Target, the bacterial enzyme dethiobiotin synthetase BioD (possibly a single domain of it): MHKKEYFVSGIDTDCGKTYITGLLAYKLKKSGIKIITSKLVQTGCQGISEDILEHRRIMKSEILSEDKSGLTCPFVYSFPASPHLSAKIDNKPMKLDIIRESTKQLLQNYDIVLAEGAGGLMVPITENYLTIDYIKENNLPLILVSSSKLGSINHTLLSIELCLLNKINLHAVIYNKLPDENKVISKESFKYIASYLKTKFPNAKIFQSDLLEVKKLFEL
Starting binder, a nanobody of 124 residues: QVQLVESGGGLVQAGGSLKVSCAASGRSISDYNMAWFRQAPGKEREFVSGITWEDYTAYADSVKGRFTISRDNTKNTVSLQMDSLKPEDTAVYYCAAVPLSVALLIFPRVLDYWGQGTQVTVSS

This is the structural model for those sequences.
């Protein structure tokens, strides 16, 4: 198995990235893949990242030794804001080289690392450095989580166009159907997004959250 | 500023036990995640054990099952009980601390505060 890191980001903070990351990890684990998740940075909590804990719950896994040592989320800020502000308030700057080294250590023991971002693509992780800059600089294949919420077409198309402008490796879009409040709207929104994606990124994959095919998604 | 002072090092025969302690002053250890590192002559500092403010513990593979880290907030101390000692455990043992926002303890360069160290020597 070729060892690989994928970055999971979303169209916004509430699109269900944590749920989708955990679900992907669970399905990969069930497929016999050595899979772990990580969190780029956690804000608004103390201790082990709450998003990591949610991944473990969805994966039906215990808290891992890598979680207890902080390897899966090296920086956890208490103030609930964007990462750059939370780090400033705590007066402890985030160190991207530490995050990269931590991921390198995870890849020594795992075939796939799913690294979840904080918020969306334009969220500043340091004062002058955005989440999308991190994805681009590290050549990370991006899994973009979309949603069925009102306004999601706009946010999804903006995210896709931003990926195009920045020459991001947009690997896949996952349309999170939860909550699925209106099946007609979600079906039509998915169709619209899929068509748009095919035009702009013809090699990118697209799946609905209830019809994930991880072997196709991860080219297993 | 937290100040850290290690004690309890010494000479012990292989297979023996030793407890090293780290006394903190200036600040409460409840404000920090704490770790032990060690450095043998000619080698880089390496992670031994860590404990978070929530009492999650982590251990290097080379010491798992033999070493136990603990914290006493009332005495403002962190301790490392070292059992089944081996000559390879011979090193200067350092106590270190970092603010709670840093969950990762295994890389020495993330730790902000360090003690002066205590020598542990394990004879064969």
């Amino acid at each position: 198995m070729h060892k690989k890191e994928y970055f999971v980001s979303g169209i916004d903070t509430d699109c269900g990235k944590t749920y989708i990351t955990g679900l992907l990890a669970y399905k990969l684990k069930k497929s016999g893949i050595k899979i772990i998740t990580s969190k780029l940075v956690q804000t608004g909590c103390q201790g082990i990242s709450e998003d990591i804990l949610e991944h473990r719950r969805i994966m039906k896994s215990e808290i891992l030794s890598e979680d207890k040592s902080g390897l899966t989320c090296p920086f956890v800020y208490s103030f609930p804001a964007s990462p750059h502000l939370s780090a400033k308030i705590d007066n402890k700057p985030m160190k991207l080289d530490i995050i990269r080294e931590s991921t390198k250590q995870l890849l020594q023991n795992y075939d796939i690392v799913l690294a979840e971002g904080a918020g969306g693509l334009m969220v500043p992780i340091t004062e002058n450095y955005l989440t999308i800059d991190y994805i681009k600089e590290n050549n990370l294949p991006l899994i973009l989580v979309s949603s069925s919420k009102l306004g999601s077409i706009n946010h999804t198309l903006l995210s896709i166009e931003l990926c195009l402008l920045n020459k991001i490796n947009l690997h896949a879009v996952i349309y999170n159907k939860l909550p699925d409040e209106n099946k007609v709207i979600s079906k039509e929104s998915f169709k619209y997004i899929a068509s748009y994606l095919k035009t702009k990124f013809p090699n990118a994959k697209i799946f609905q959250s209830d019809l994930l095919e991880v072997k196709k998604l991860f080219e297993l | 500023q937290v100040q850290l002072v290690e004690s309890g090092g010494g000479l012990v025969q292989a297979g023996g036990s030793l407890k090293v302690s780290c006394a903190a002053s200036g600040r409460s250890i409840s404000d920090y995640n704490m770790a032990w590192f060690r450095q043998a002559p000619g080698k880089e500092r390496e992670f031994v054990s860590g404990i978070t403010w929530e009492d999650y513990t982590a251990y290097a593979d080379s010491v798992k099952g033999r070493f136990t880290i603990s914290r006493d907030n009332t005495k403002n101390t962190v301790s490392l009980q070292m059992d089944s000692l081996k000559p390879e455990d011979t090193a200067v043992y350092y106590c270190a601390a970092v603010p709670l926002s840093v969950a990762l303890l295994i890389f020495p360069r993330v730790l902000d505060y360090w003690g002066q160290g205590t020598q542990v020597t394990v004879s064969s």

BioD catalyzes a late step in making the vitamin biotin. Residues in both chains are numbered sequentially along the sequences shown. Every verdict on binding here is a prediction resting on a modelled score for the interface, and the structures are computed too; nothing has been measured.

The site on the target has three parts. One is a loop at Q46, G47 and I48, with K68 and S69 nearby. The second is a mostly nonpolar stretch, G70 to Y77. The third is a helix carrying D97, I98, E101, S102 and Q105, with K92 and K95 in the loop before it. The nanobody's CDR2 faces the first part, while its long CDR3 covers the other two. The starting design is the first incumbent, and a mutation is carried forward only if it ranks above the incumbent.

Problem: V102 in CDR3 lies against the target's F75 and K92. The mutation is V102E, which swaps a small nonpolar side chain for a negative one. Does the nearby lysine make that a good trade?

Solution: The mutant ranks far lower, and the incumbent stays. The model finds no placement it trusts, so there are no new contacts to read. Perhaps a charge beside F75 costs more than K92 can repay.

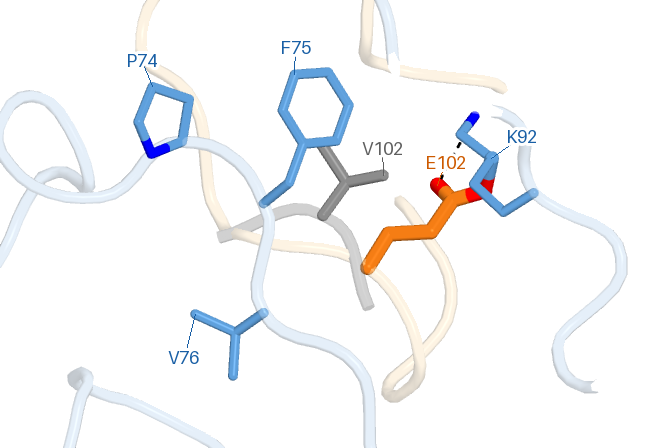
V102E with the target's P74, F75, V76 and K92; the old side chain is gray, the new one orange and the target's residues blue. Dashes in these pictures mark polar contacts in a single prediction; some don't hold up in repeat predictions, and the text doesn't count them.

Problem: I106, also in CDR3, packs against the target's L71. The mutation is I106H. How does a polar ring do in place of a greasy chain?

Solution: By the model, this version is far less likely to bind, and it is dropped. Its pose is too uncertain to show what histidine touches. A likely reason is that a polar group is a poor partner for leucine.

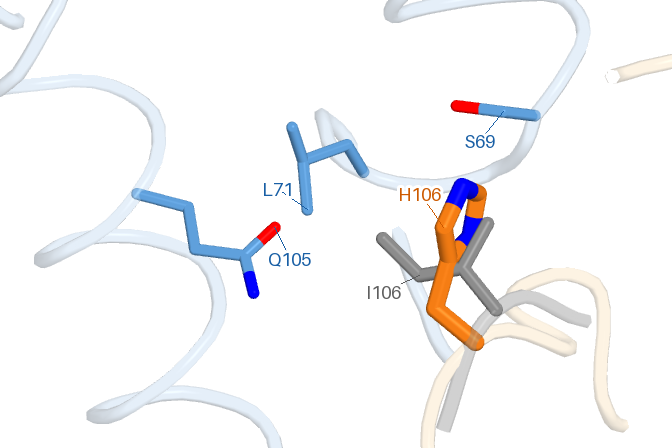
I106H with the target's S69, L71 and Q105.

Problem: F107 in CDR3 spreads over the target helix, touching I98, E101, S102 and Q105. The mutation is F107H, which keeps a ring but makes it smaller and more polar. Is a ring enough?

Solution: Apparently not: the mutant ranks far lower and the incumbent holds. No reliable pose emerges. The loss may reflect the smaller nonpolar surface histidine offers to I98 and its neighbors.

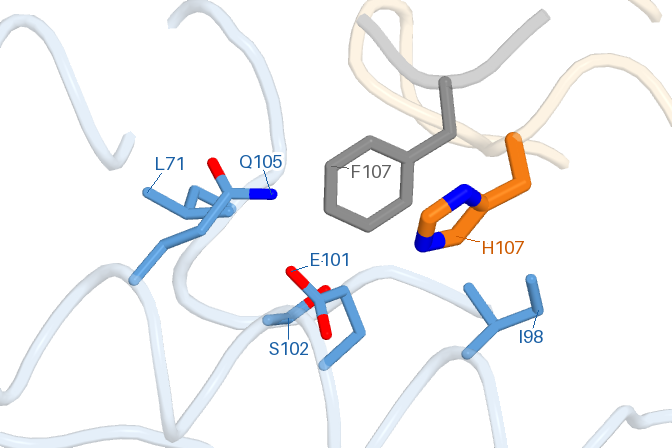
F107H with the target's L71, I98, E101, S102 and Q105.

Problem: L104 in CDR3 packs on the target's G70, L71 and P74, and its backbone hydrogen-bonds with the backbone of P74. The mutation is L104E. What happens when a negative charge enters this patch?

Solution: The trial ends far below the incumbent, which is kept. The model gives no dependable contacts for E104. Burying a charge among nonpolar neighbors is probably costly.

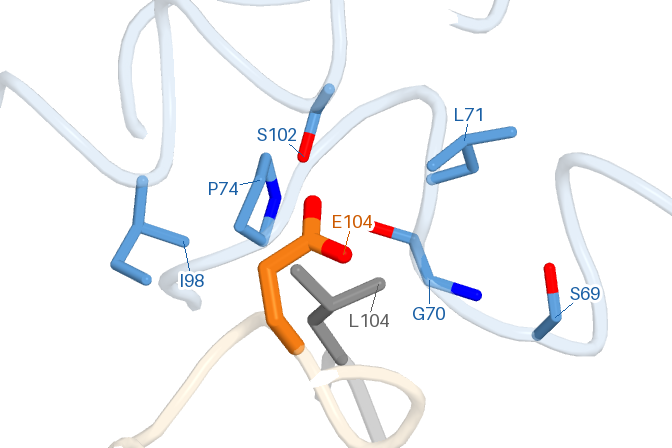
L104E, laid onto the earlier design's pose, with the target's S69, G70, L71, P74, I98 and S102.

Problem: The same leucine, with the same contacts, now takes the mutation L104S. Serine is small and polar but uncharged. Is it easier to accommodate?

Solution: It ranks lower than the incumbent, though without the "far" that glutamate earned, and it is not kept. The predicted pose is again unreliable. Serine probably offers too little nonpolar surface to L71 and P74.

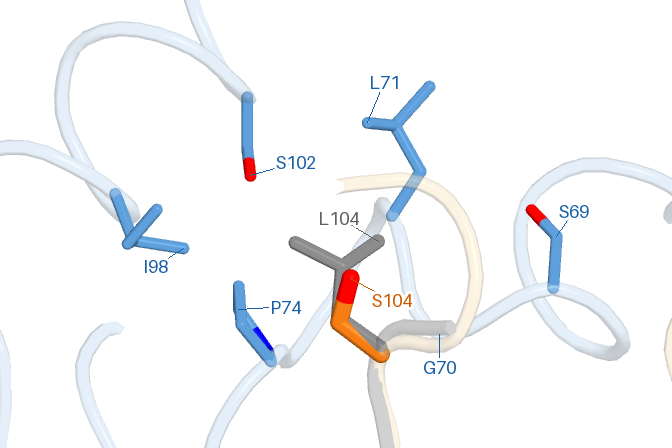
L104S with the target's S69, G70, L71, P74, I98 and S102.

Problem: Position 104 is also tried with L104H, a bulkier polar side chain facing G70, L71 and P74. Can size make up for polarity?

Solution: The model rates this one far less likely to bind, so leucine remains. No contacts can be read with confidence. As an inference, the ring's polarity suits this nonpolar patch badly.

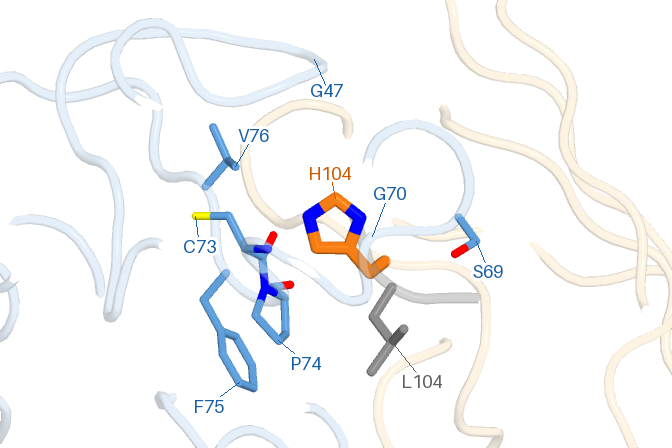
L104H with the target's G47, S69, G70, C73, P74, F75 and V76.

Problem: R109 in CDR3 forms salt bridges with D97 and E101 on the target helix and also packs on I98. The mutation is R109L, which could still touch I98 but carries no charge. Which matters more?

Solution: The mutant ranks far lower, and the arginine stays. The pose is not trustworthy, but leucine cannot form a salt bridge, so two acidic residues probably lose their partner.

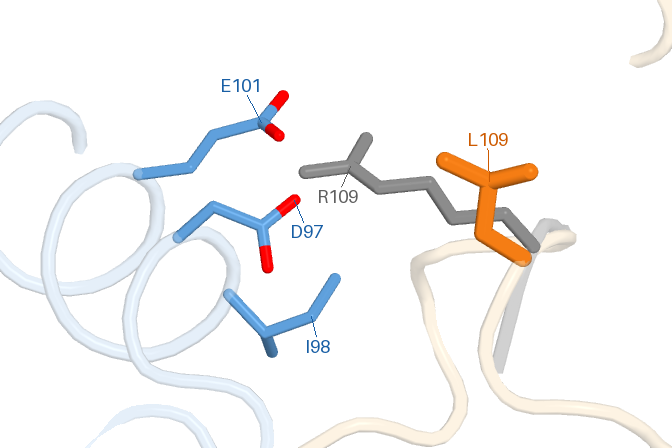
R109L, laid onto the earlier design's pose, with the target's D97, I98 and E101.

Problem: D112, near the end of CDR3, forms a salt bridge with the target's K92. The mutation is D112Y, a large aromatic in place of a small acid. Can tyrosine stand in?

Solution: It falls far below the incumbent and is set aside. The model does not settle on a pose for it. The simplest reading is that K92 loses its opposite charge.

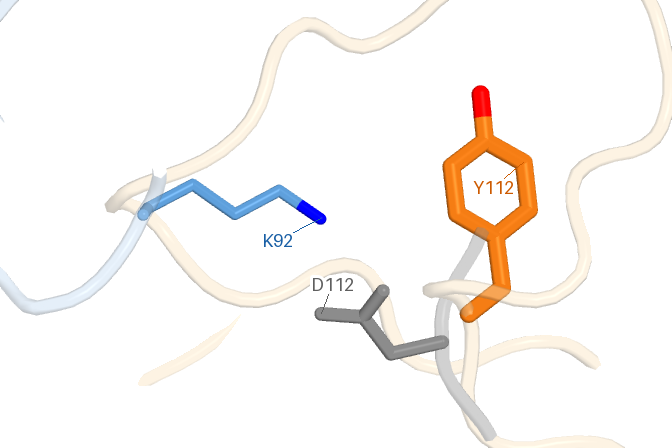
D112Y, laid onto the earlier design's pose, with the target's K92.

Problem: L100 sits at the edge of the CDR3 contact, only grazing the target's V76. The mutation is L100I, a change of shape with no change in size or polarity. Does so small a swap register?

Solution: It does, since the mutant ranks lower and is discarded. With so slight a contact beforehand and no confident pose afterwards, the contacts do not explain why.

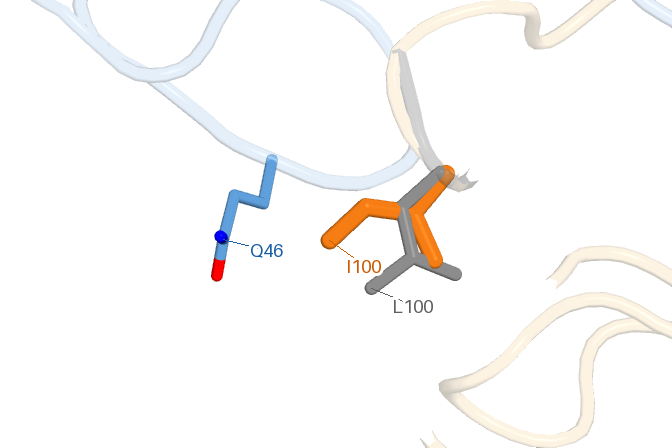
L100I with the target's Q46.

Problem: W53 in CDR2 rests on the target's Q46. The mutation is W53F, which keeps an aromatic side chain but a smaller one. Is anything lost with the bulk?

Solution: The mutant ranks far higher and becomes the incumbent. F53 still packs on Q46 and now reaches G47 as well. The smaller ring may fit this loop better, though one added contact hardly accounts for so large a gain.

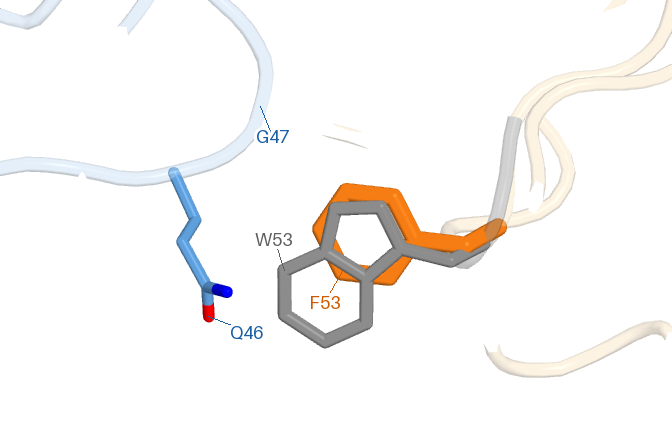
W53F with the target's Q46 and G47.

Problem: L104S returns, this time on the incumbent with F53. The leucine still packs on the target's G70, L71 and P74 and keeps its backbone bond with P74. Does the new background change the answer?

Solution: The mutant still ranks lower, so L104 stays. This time the pose is readable: S104 keeps the backbone bond and its packing on P74 but loses G70 and L71. Elsewhere F107 gains L71, while the backbones of R109 and V110 gain hydrogen bonds to K95 and K92. Those gains seemingly do not repay the lost nonpolar packing.

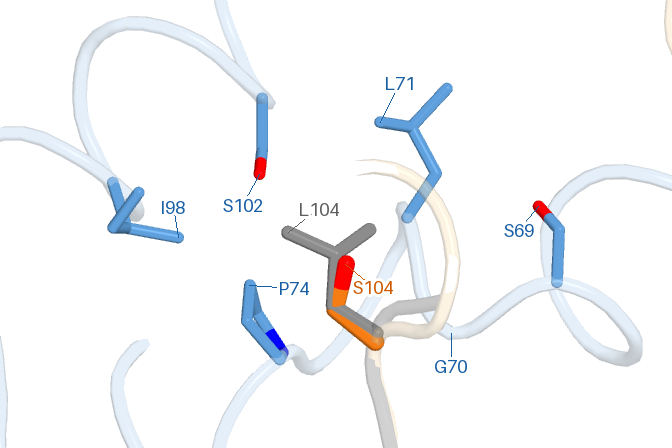
L104S with the target's S69, G70, L71, P74, I98 and S102.

Problem: Y56 in CDR2 packs on the target's I48, I63 and K68 in the incumbent. The mutation is Y56Q, from an aromatic ring to a flexible polar chain. How much of that contact survives?

Solution: Very little, and the mutant ranks far lower. Q56 touches only I48, with I63 and K68 both lost. Glutamine probably lacks the broad surface that the ring supplies.

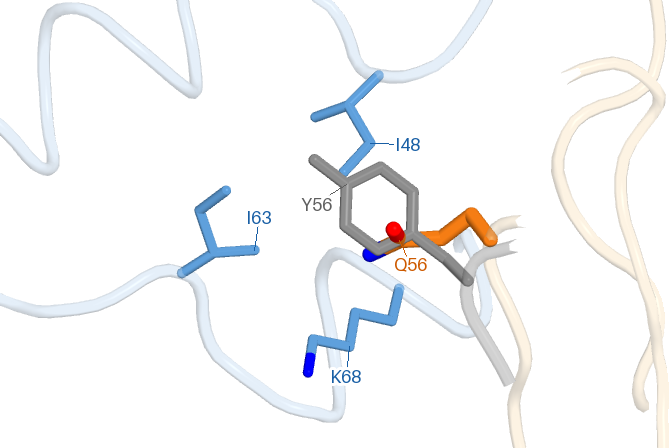
Y56Q with the target's I48, I63 and K68.

Problem: L104D puts a short acid where leucine meets the target's G70, L71 and P74. Is a smaller charged group tolerated?

Solution: The model makes this far less likely to bind, and the incumbent is unchanged. No confident contacts appear. A negative charge is likely a poor match for nonpolar surroundings, whatever its length.

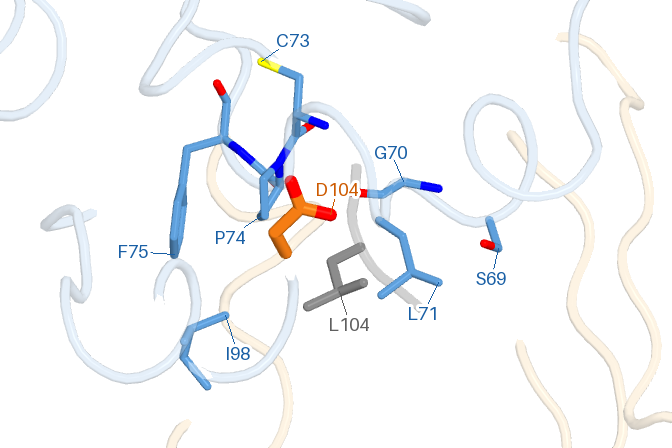
L104D, laid onto the earlier design's pose, with the target's S69, G70, L71, C73, P74, F75 and I98.

Problem: E54, beside F53 in CDR2, makes only light contact with the target's Q46, G47 and I48. The mutation is E54Q, nearly the same size but without the charge. Does the charge matter here?

Solution: The mutant ranks higher and becomes the incumbent. Q54 makes the same light contacts, so they do not explain the gain. Losing a charge beside three uncharged residues may help.

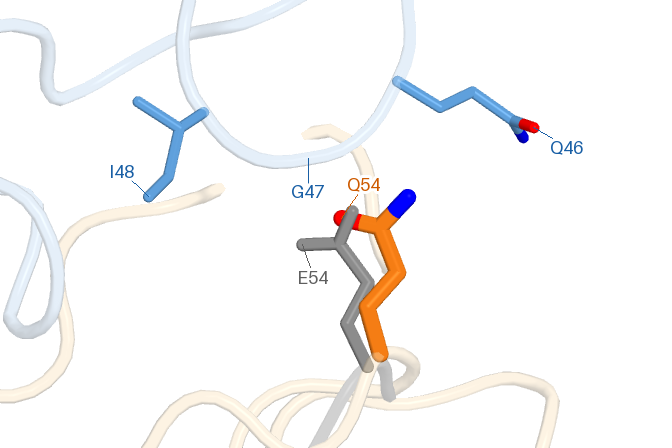
E54Q with the target's Q46, G47 and I48.

Problem: F53 packs on the target's Q46 and G47. The mutation is F53Y, which adds a hydroxyl to the ring. Is a possible hydrogen bond worth having?

Solution: The hydrogen bond forms, to Q46, and both packing contacts remain, yet the mutant ranks far lower and F53 stays. The contacts alone would not predict this. Perhaps the added polar group costs more than its bond returns.

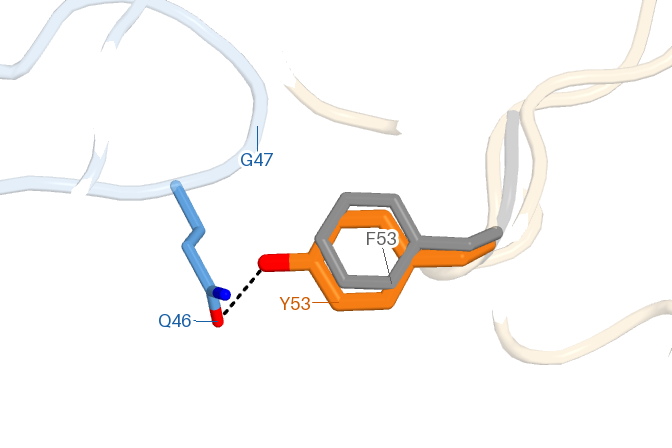
F53Y with the target's Q46 and G47.

Problem: L104 still packs on the target's G70, L71 and P74. The mutation is L104V, which is slightly smaller but equally nonpolar. Does the patch accept a trimmed side chain?

Solution: It does: the mutant ranks higher and replaces the incumbent. V104 keeps every contact of L104, including the backbone bond, and the backbone of R109 gains a hydrogen bond to K95. A compact nonpolar side chain may simply fit well here.

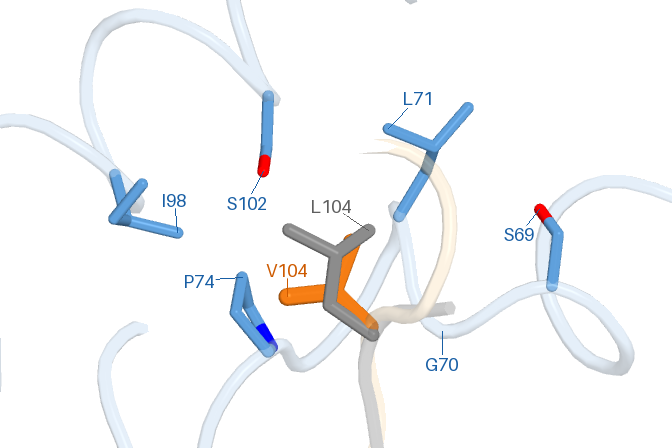
L104V with the target's S69, G70, L71, P74, I98 and S102.

That incumbent is the best design overall, carrying W53F, E54Q and L104V, and it ranks far higher than the start: QVQLVESGGGLVQAGGSLKVSCAASGRSISDYNMAWFRQAPGKEREFVSGITFQDYTAYADSVKGRFTISRDNTKNTVSLQMDSLKPEDTAVYYCAAVPLSVAVLIFPRVLDYWGQGTQVTVSS

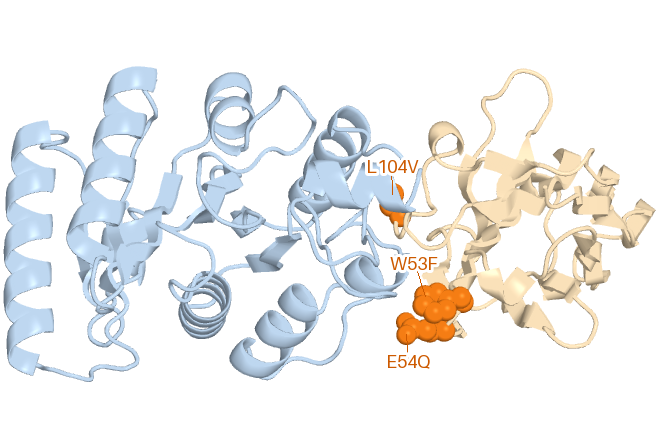
The whole final complex, with the target in pale blue, the binder in pale orange and the side chains that differ from the start as orange spheres.

What does this target want from a binder? The predictions favor nonpolar side chains in the middle of CDR3. Position 104 should be valine or leucine against G70, L71 and P74, because serine, histidine and both acids all rank lower there. V102, I106 and F107 also look worth keeping, though each was tested with only one polar or charged replacement.

Charge belongs at the edges, where it meets its opposite: R109 facing the acidic helix and D112 facing K92. In CDR2, the predictions favor a plain phenylalanine at 53, an uncharged glutamine at 54 and a broad aromatic at 56. The things to avoid are polar or charged groups against the nonpolar stretch, and the loss of either salt-bridging residue. An extra hydrogen bond is no guarantee of a better rank, as F53Y shows, and the results at 54 and 100 remain unexplained by contacts.